# Mutating a minibinder against a DUF1844 domain-containing protein

The target was a bacterial DUF1844 domain-containing protein.

Target sequence: MGLLFSIHTGALAALGDVPDPHSAETRPDLQVAKHSIDLLGVLKKKTQGNLDADEERLLDNILYDLRMRFVQLSAGKK

Starting binder sequence: SSPEQAAKLALLKEIEDLVNEHLSFLDKMIEKNKKDRDASGGDDAAQDQKKIEFLKNYKKALKKNLQKLRDKVYS

The predicted pose of the binder on its target:
Amino acid sequence: MGLLFSIHTGALAALGDVPDPHSAETRPDLQVAKHSIDLLGVLKKKTQGNLDADEERLLDNILYDLRMRFVQLSAGKK
Amino acid sequence: SSPEQAAKLALLKEIEDLVNEHLSFLDKMIEKNKKDRDASGGDDAAQDQKKIEFLKNYKKALKKNLQKLRDKVYS
């Protein structure tokens, strides 16, 4: 739970979506975001069958949301 | 009992390896931003420093929560 939270928060911050006021001018870092999202994807595969249903659903939702944000940010950088 | 314990420890080891690889990646990004900071001035250097601080805090959170996971497996 806490580890997934840390990676999710790190990915959001890297995408520029974190509401951290002291880091407000942090520019998006797509390399860090991509790596964090990929880590969550590999963790999902490695933990398959070892998470309860709520944990699996949360991880799936986190991955889907982060991947959508990543694509939108990449496309909107024009 | 032993097969079940071994499976939990093997999963923990895989998670540790993945997190350690990610930490190595974050270290590389910290060094890149330090090089960029040292080559830059003014506002660009301040932005690079903010990224370094963010990356360091991200690493700290990962290490802390990995240790919490280890403690849970061994409890």

All structures and binding changes described here were predicted by computer, and none was measured.

## 1. K51R/E53R

In binder helix 2, Lys51 lightly brushed the target loop from Thr26 to Asp29, while Glu53 had no lasting target contact. Changing both to arginine was predicted to be tolerated, and the starting design remained the baseline, the best design so far. Arg51 hydrogen-bonded to the backbone of target Arg27 and Pro28, but it also lay against the positively charged Arg27. Repulsion may have offset the new bonds.

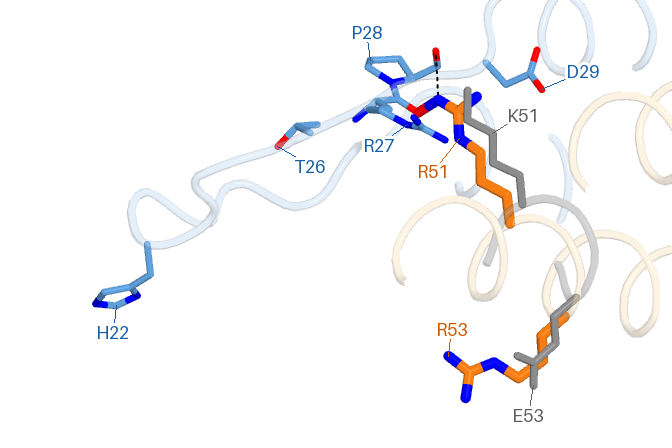
K51R/E53R near target Thr26 to Asp29, with old side chains gray, new ones orange and target residues blue. Dashes in these pictures mark polar contacts in a single prediction; the discussion ignores those that don't recur across predictions.

## 2. D48A/N65D

Asp48, in binder helix 2, made no steady target contact. Further along, Asn65 rested against target Gly2 and Leu3 and hydrogen-bonded to Ser6. The pair of mutations was predicted to be advantageous and entered the baseline.

Asp65 kept the same partners, while binder Gln47 and Lys51 gained contacts with the target loop around Arg27. A negative charge often suits the start of a helix, where Gly2 and Leu3 lay, but either mutation could have supplied the gain.

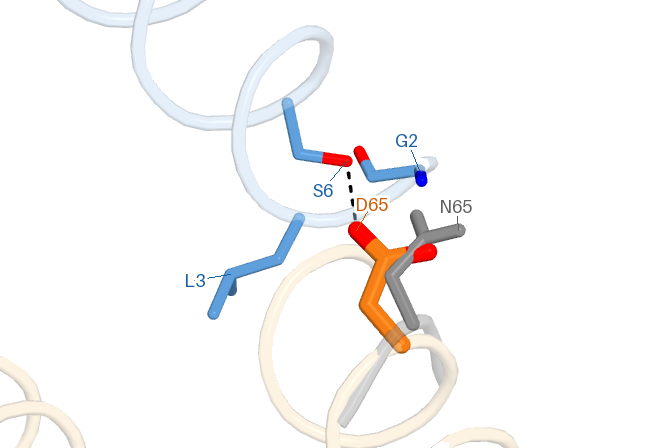
N65D beside target Gly2, Leu3 and Ser6.

## 3. V19I/F54T

Val19 in binder helix 1 touched target Leu3, and Phe54 in helix 2 covered target Gly10, Ala13 and Ala14. Predicted binding hardly moved, so the mutations were tolerated but not kept. Ile19 additionally reached target Leu39, whereas Thr54 only grazed Ala13. Extra packing on helix 1 and a new salt bridge from binder Lys50 to target Asp20 may have compensated for the missing ring.

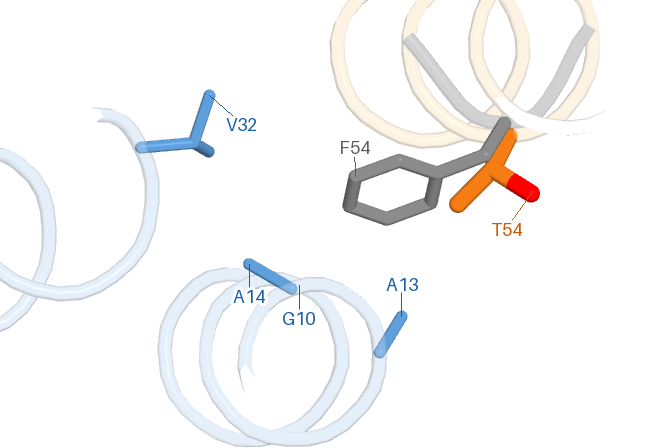
F54T with target Gly10, Ala13, Ala14 and Val32.

## 4. L18A/D65N

This variant shortened binder Leu18, which lay against target Val42, and restored asparagine at position 65, beside target Gly2, Leu3 and Ser6. The combination was predicted to be tolerated, and the baseline stood. Ala18 scarcely reached the target, Asn65 kept the same partners, and binder Leu11 gained contact with target Thr47. A large side chain at position 18 appeared dispensable in this setting.

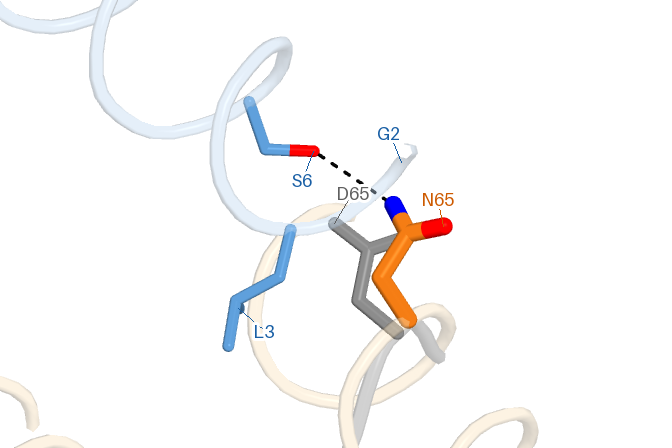
D65N next to target Gly2, Leu3 and Ser6.

## 5. E14M/N33W

On binder helix 1, Glu14 formed a salt bridge with target Lys46, and Asn33 just reached target Asp29. With little change in predicted binding, the mutations were tolerated but not carried forward. Met14 packed against Lys46, and Trp33 hydrogen-bonded to Asp29. These contacts may have roughly repaid the loss of the salt bridge.

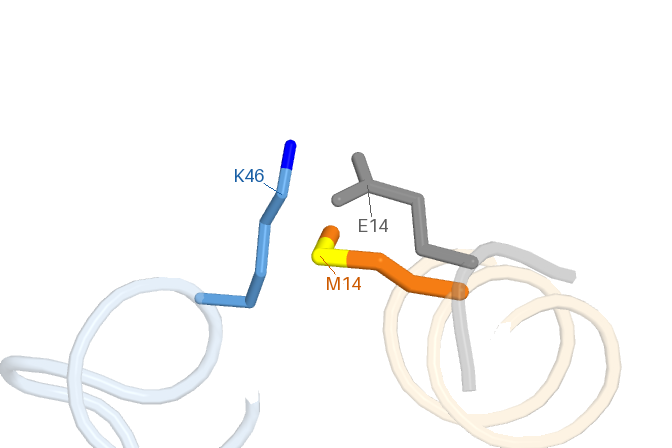
E14M beside target Lys46.

## 6. F25H/Q47D

Phe25 in binder helix 1 lay across target Gln31, Val32 and His35. Gln47 in helix 2 hydrogen-bonded to the backbone of target Glu25 and Arg27. Replacing both was predicted to be damaging, and the variant was dropped.

His25 retained the same neighbors, but Asp47 lost hold of the loop, and the salt bridge from binder Asp44 to target Arg27 disappeared. Aspartate is shorter than glutamine and lacks its hydrogen-bond donor, which could explain the result, although the more polar ring at position 25 may have contributed.

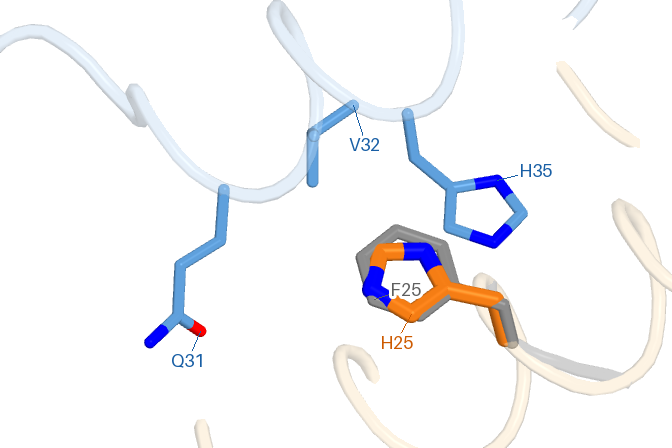
F25H against target Gln31, Val32 and His35.

## 7. K51R/D65N

Binder Lys51 leaned on target Arg27, and binder Asp65 met target Gly2, Leu3 and Ser6. Together, their mutations were predicted to be damaging and were discarded. Asn65 kept its contacts, but Arg51 only skimmed Arg27, and binder Asp44 and Gln47 lost interactions with the target loop. Each mutation had appeared in a tolerated pair, so the cost may have depended on the surrounding sequence.

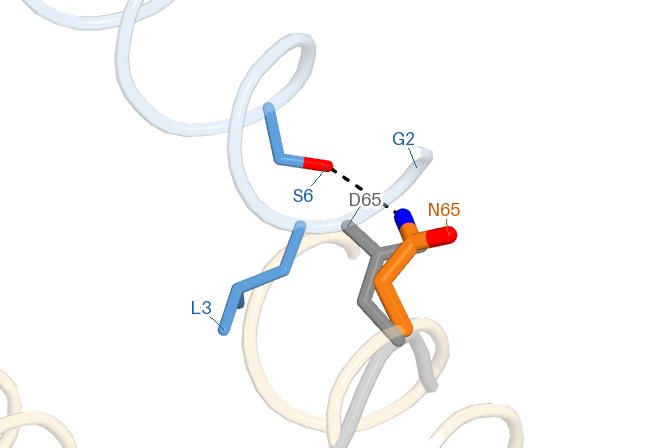
D65N with target Gly2, Leu3 and Ser6.

## 8. M29H/K51E

Met29 in binder helix 1 contacted target Gln31 and Val32, while binder Lys51 touched target Arg27. The variant was predicted to be tolerated, leaving the baseline unchanged. His29 preserved the packing and added a hydrogen bond to target Asp29. Glu51, however, placed a negative charge beside that same aspartate, possibly canceling the benefit.

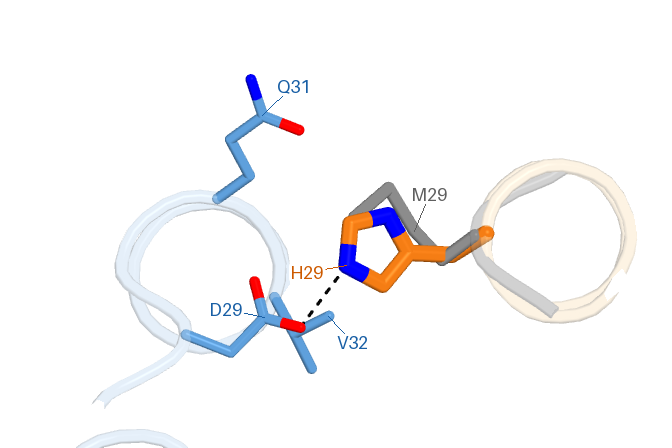
M29H among target Asp29, Gln31 and Val32.

## 9. F25Q/Y58N

Two aromatic binder residues became smaller amides. Phe25 had covered target Gln31, Val32 and His35, and Tyr58 in helix 2 had packed against target Ile7 and Gly10 while hydrogen-bonding to Ser36. The change was predicted to be severely damaging and was rejected. The binder could no longer be placed reliably, so no new contacts could be assigned. Losing both rings probably removed central packing, though their separate contributions were unresolved.

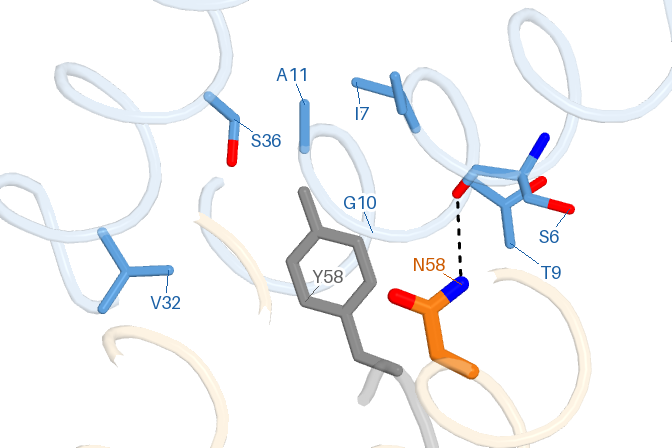
Y58N with nearby target residues, including Ile7, Gly10 and Ser36.

## 10. H22F/Y58R

His22 in binder helix 1 hydrogen-bonded to target His35 and touched Ser36 and Leu39. Binder Tyr58 also met Ser36, along with target Ile7 and Gly10. The prediction for this pair was strongly damaging, and the baseline held. No trustworthy bound arrangement emerged. Phenylalanine cannot form histidine's hydrogen bond, and arginine would bring charge to a largely nonpolar patch, so either might have disrupted the interface.

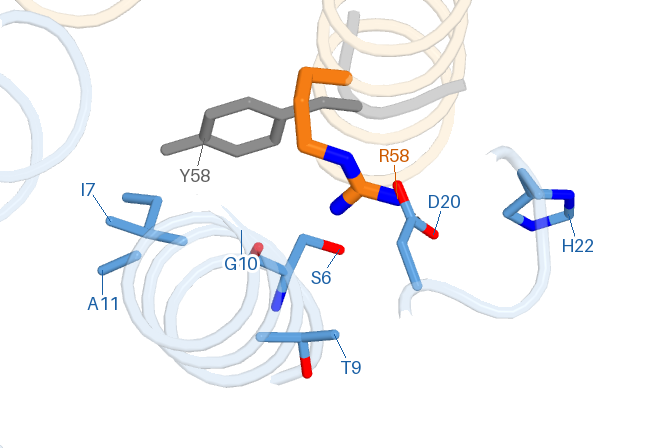
Y58R near target Ser6, Ile7, Thr9, Gly10 and Ala11.

## 11. F25I/A61L

Binder Phe25 sat against target Gln31, Val32 and His35, whereas Ala61 in helix 2 made only glancing contact with target Ser6. Both replacements were hydrophobic, yet the pair was predicted to be severely damaging and was set aside. The modelled complex was too uncertain to show why. Branched isoleucine may have been a poor substitute for a flat ring, or Leu61 may have crowded the target.

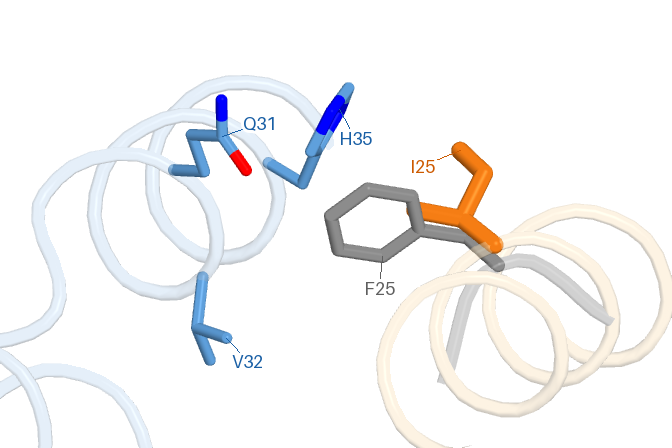
F25I facing target Gln31, Val32 and His35.

## 12. L9V/K51H

Leu9 in binder helix 1 had no persistent target partner, and binder Lys51 rested on target Arg27. This variant was predicted to be advantageous and became the baseline.

Val9 stayed out of the interface, while His51 packed against target Asp29 and hydrogen-bonded to it. Binder Asp44 and Gln47 lost polar contacts with Arg27. A mostly neutral histidine may suit a loop bearing both charges, where arginine and glutamate had each met a like charge, although K51H was never tested alone.

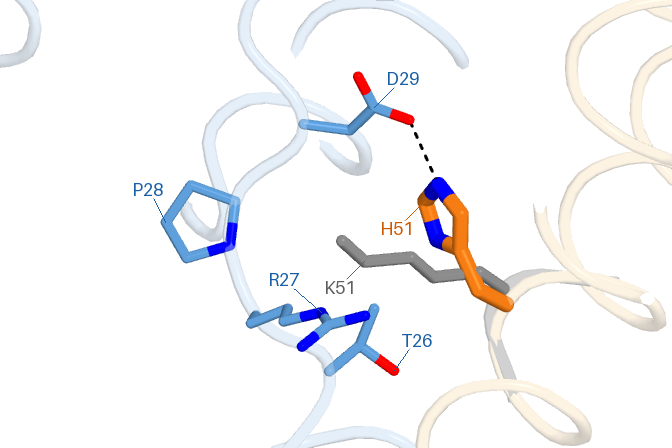
K51H beside target Thr26, Arg27, Pro28 and Asp29.

## 13. D43E/F54I

In binder helix 2, Asp43 had no regular target contact, while Phe54 spanned target Gly10, Ala13 and Ala14. The mutations were predicted to be tolerated and were not retained. Glu43 brushed target Arg27, and Ile54 packed against Ala13 alone. Binder Asp44 and Gln47 recovered their bonds to Arg27 as His51 lost its bond to target Asp29, suggesting a roughly even exchange.

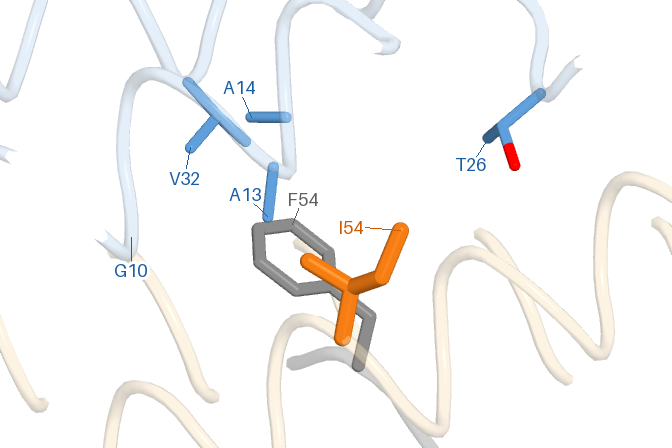
F54I near target Gly10, Ala13 and Ala14.

## 14. A6R/D43E/F54L

Binder Ala6, in helix 1, and Asp43 lacked steady target contacts, and Phe54 still covered target Gly10, Ala13 and Ala14. Predicted to be advantageous as a set, all three mutations joined the baseline.

Arg6 did not engage the target, Glu43 grazed Arg27, and Leu54 packed against Ala13. Binder Asp44 and Gln47 regained their bonds to target Arg27, and His51 moved from Asp29 to the Arg27 backbone. Leucine may have let the helix settle against the loop better than isoleucine did in variant 13, but A6R also distinguished the two designs.

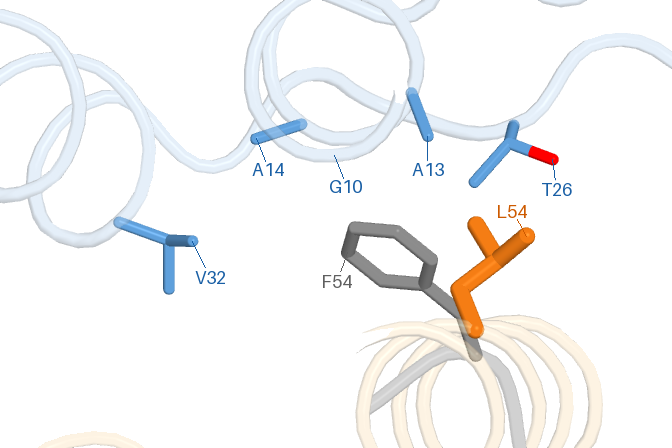
F54L near target Gly10, Ala13 and Ala14.

## 15. E21D/K28R

Neither Glu21 nor Lys28, both in binder helix 1, touched the target consistently. These charge-preserving mutations were predicted to be tolerated, and the baseline stayed as it was. The new side chains also remained outside the interface, which probably explained the neutral result. Binder Lys50 gained a hydrogen bond to the backbone of target Ala24 without evident benefit.

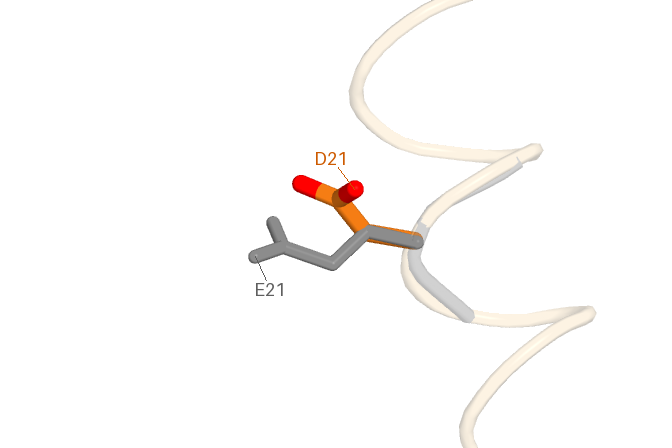
E21D, with no target residue close enough to draw.

## 16. E43D/D65N

Two binder positions reverted to their starting residues: Glu43, at the edge of target Arg27, and Asp65, beside target Gly2, Leu3 and Ser6. The double reversion was predicted to be damaging and was not adopted. Asp43 and Asn65 made the same contacts as their predecessors, so the contacts did not explain the decline. The lost charge at position 65 was one possible cause.

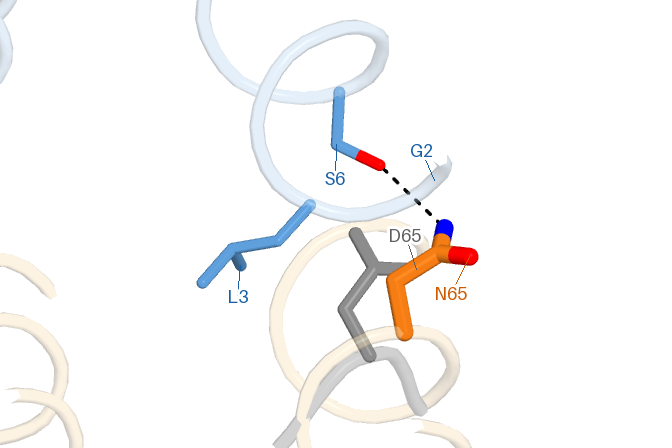
D65N alongside target Gly2, Leu3 and Ser6.

## 17. K13H/K35R

Lys13 and Lys35 of binder helix 1 had no stable partners on the target. Their replacement was predicted to be tolerated and did not displace the baseline. His13 and Arg35 likewise found no partners, and although binder Glu14 lost its packing against target Lys46, that seemed to matter little.

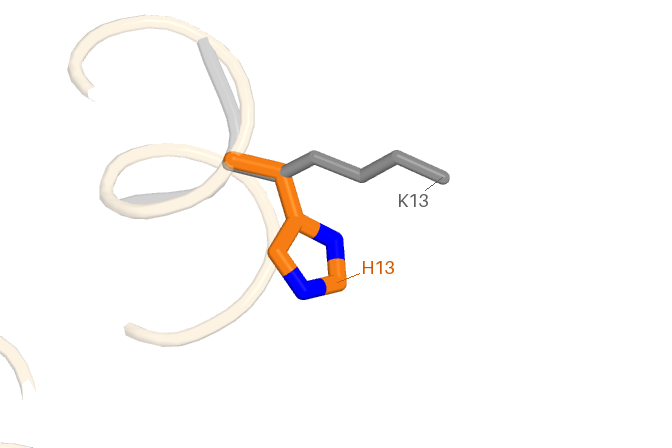
K13H, with no target residue near enough to appear.

## 18. H51K/D65N

Binder His51 hydrogen-bonded to the backbone of target Arg27, and binder Asp65 to target Ser6. Returning both to their starting residues was predicted to be damaging, so the baseline was kept. Lys51 still touched Arg27, and Asn65 still touched target Gly2 and Leu3, but neither hydrogen bond survived. Those losses, perhaps with a positive charge returning near Arg27, offered a plausible explanation.

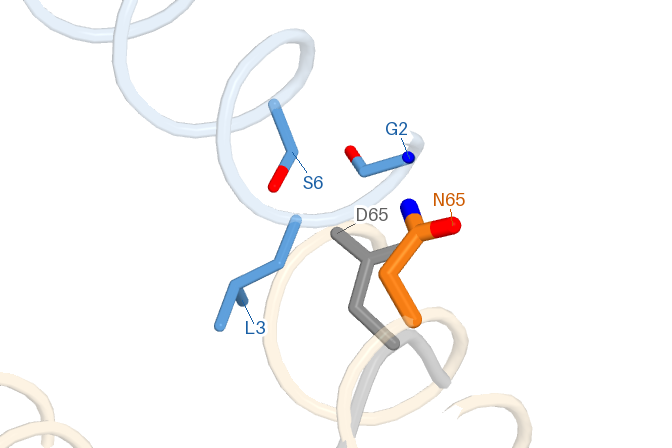
D65N opposite target Gly2, Leu3 and Ser6.

## The final design and the target's preferences

The best design overall was variant 14, which carried A6R/L9V/D43E/D48A/K51H/F54L/N65D. It was predicted to bind far better than the starting design, and its interface was modelled with confidence.

Final binder sequence: SSPEQRAKVALLKEIEDLVNEHLSFLDKMIEKNKKDRDASGGEDAAQAQKHIELLKNYKKALKKDLQKLRDKVYS

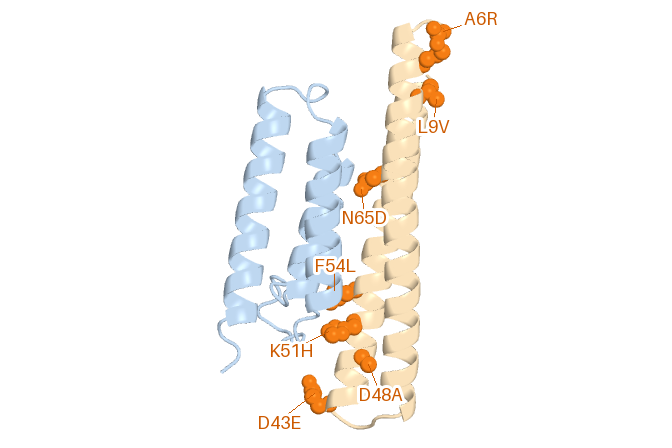
The final complex, with the target pale blue, the binder pale orange and side chains that differ from the start as orange spheres.

The predictions favored keeping a core of rings on the binder: His22 bonded to target His35, Phe25 over target Gln31, Val32 and His35, and Tyr58 against target Ile7 and Gly10 with a bond to Ser36. Every variant that altered this core was damaging, though each carried two mutations. Around it, binder Leu11, Ile15, Leu18, Val19, Met29, Leu54 and Leu55 supplied nonpolar packing, and Glu14 paired with target Lys46. The positions tested in this outer group were more forgiving.

At the target loop around Arg27, the predictions favored an acid at binder position 44 and neutral hydrogen-bonding side chains, glutamine and histidine, at 47 and 51. Near the start of the target's first helix they leaned toward Asp65, since its reversion appeared in three damaging variants, although it was tolerated alongside L18A. The changes to avoid, on this computed evidence, were replacing the core rings, removing the hydrogen-bond donor at position 47, and putting a charge at position 51, between target Arg27 and Asp29.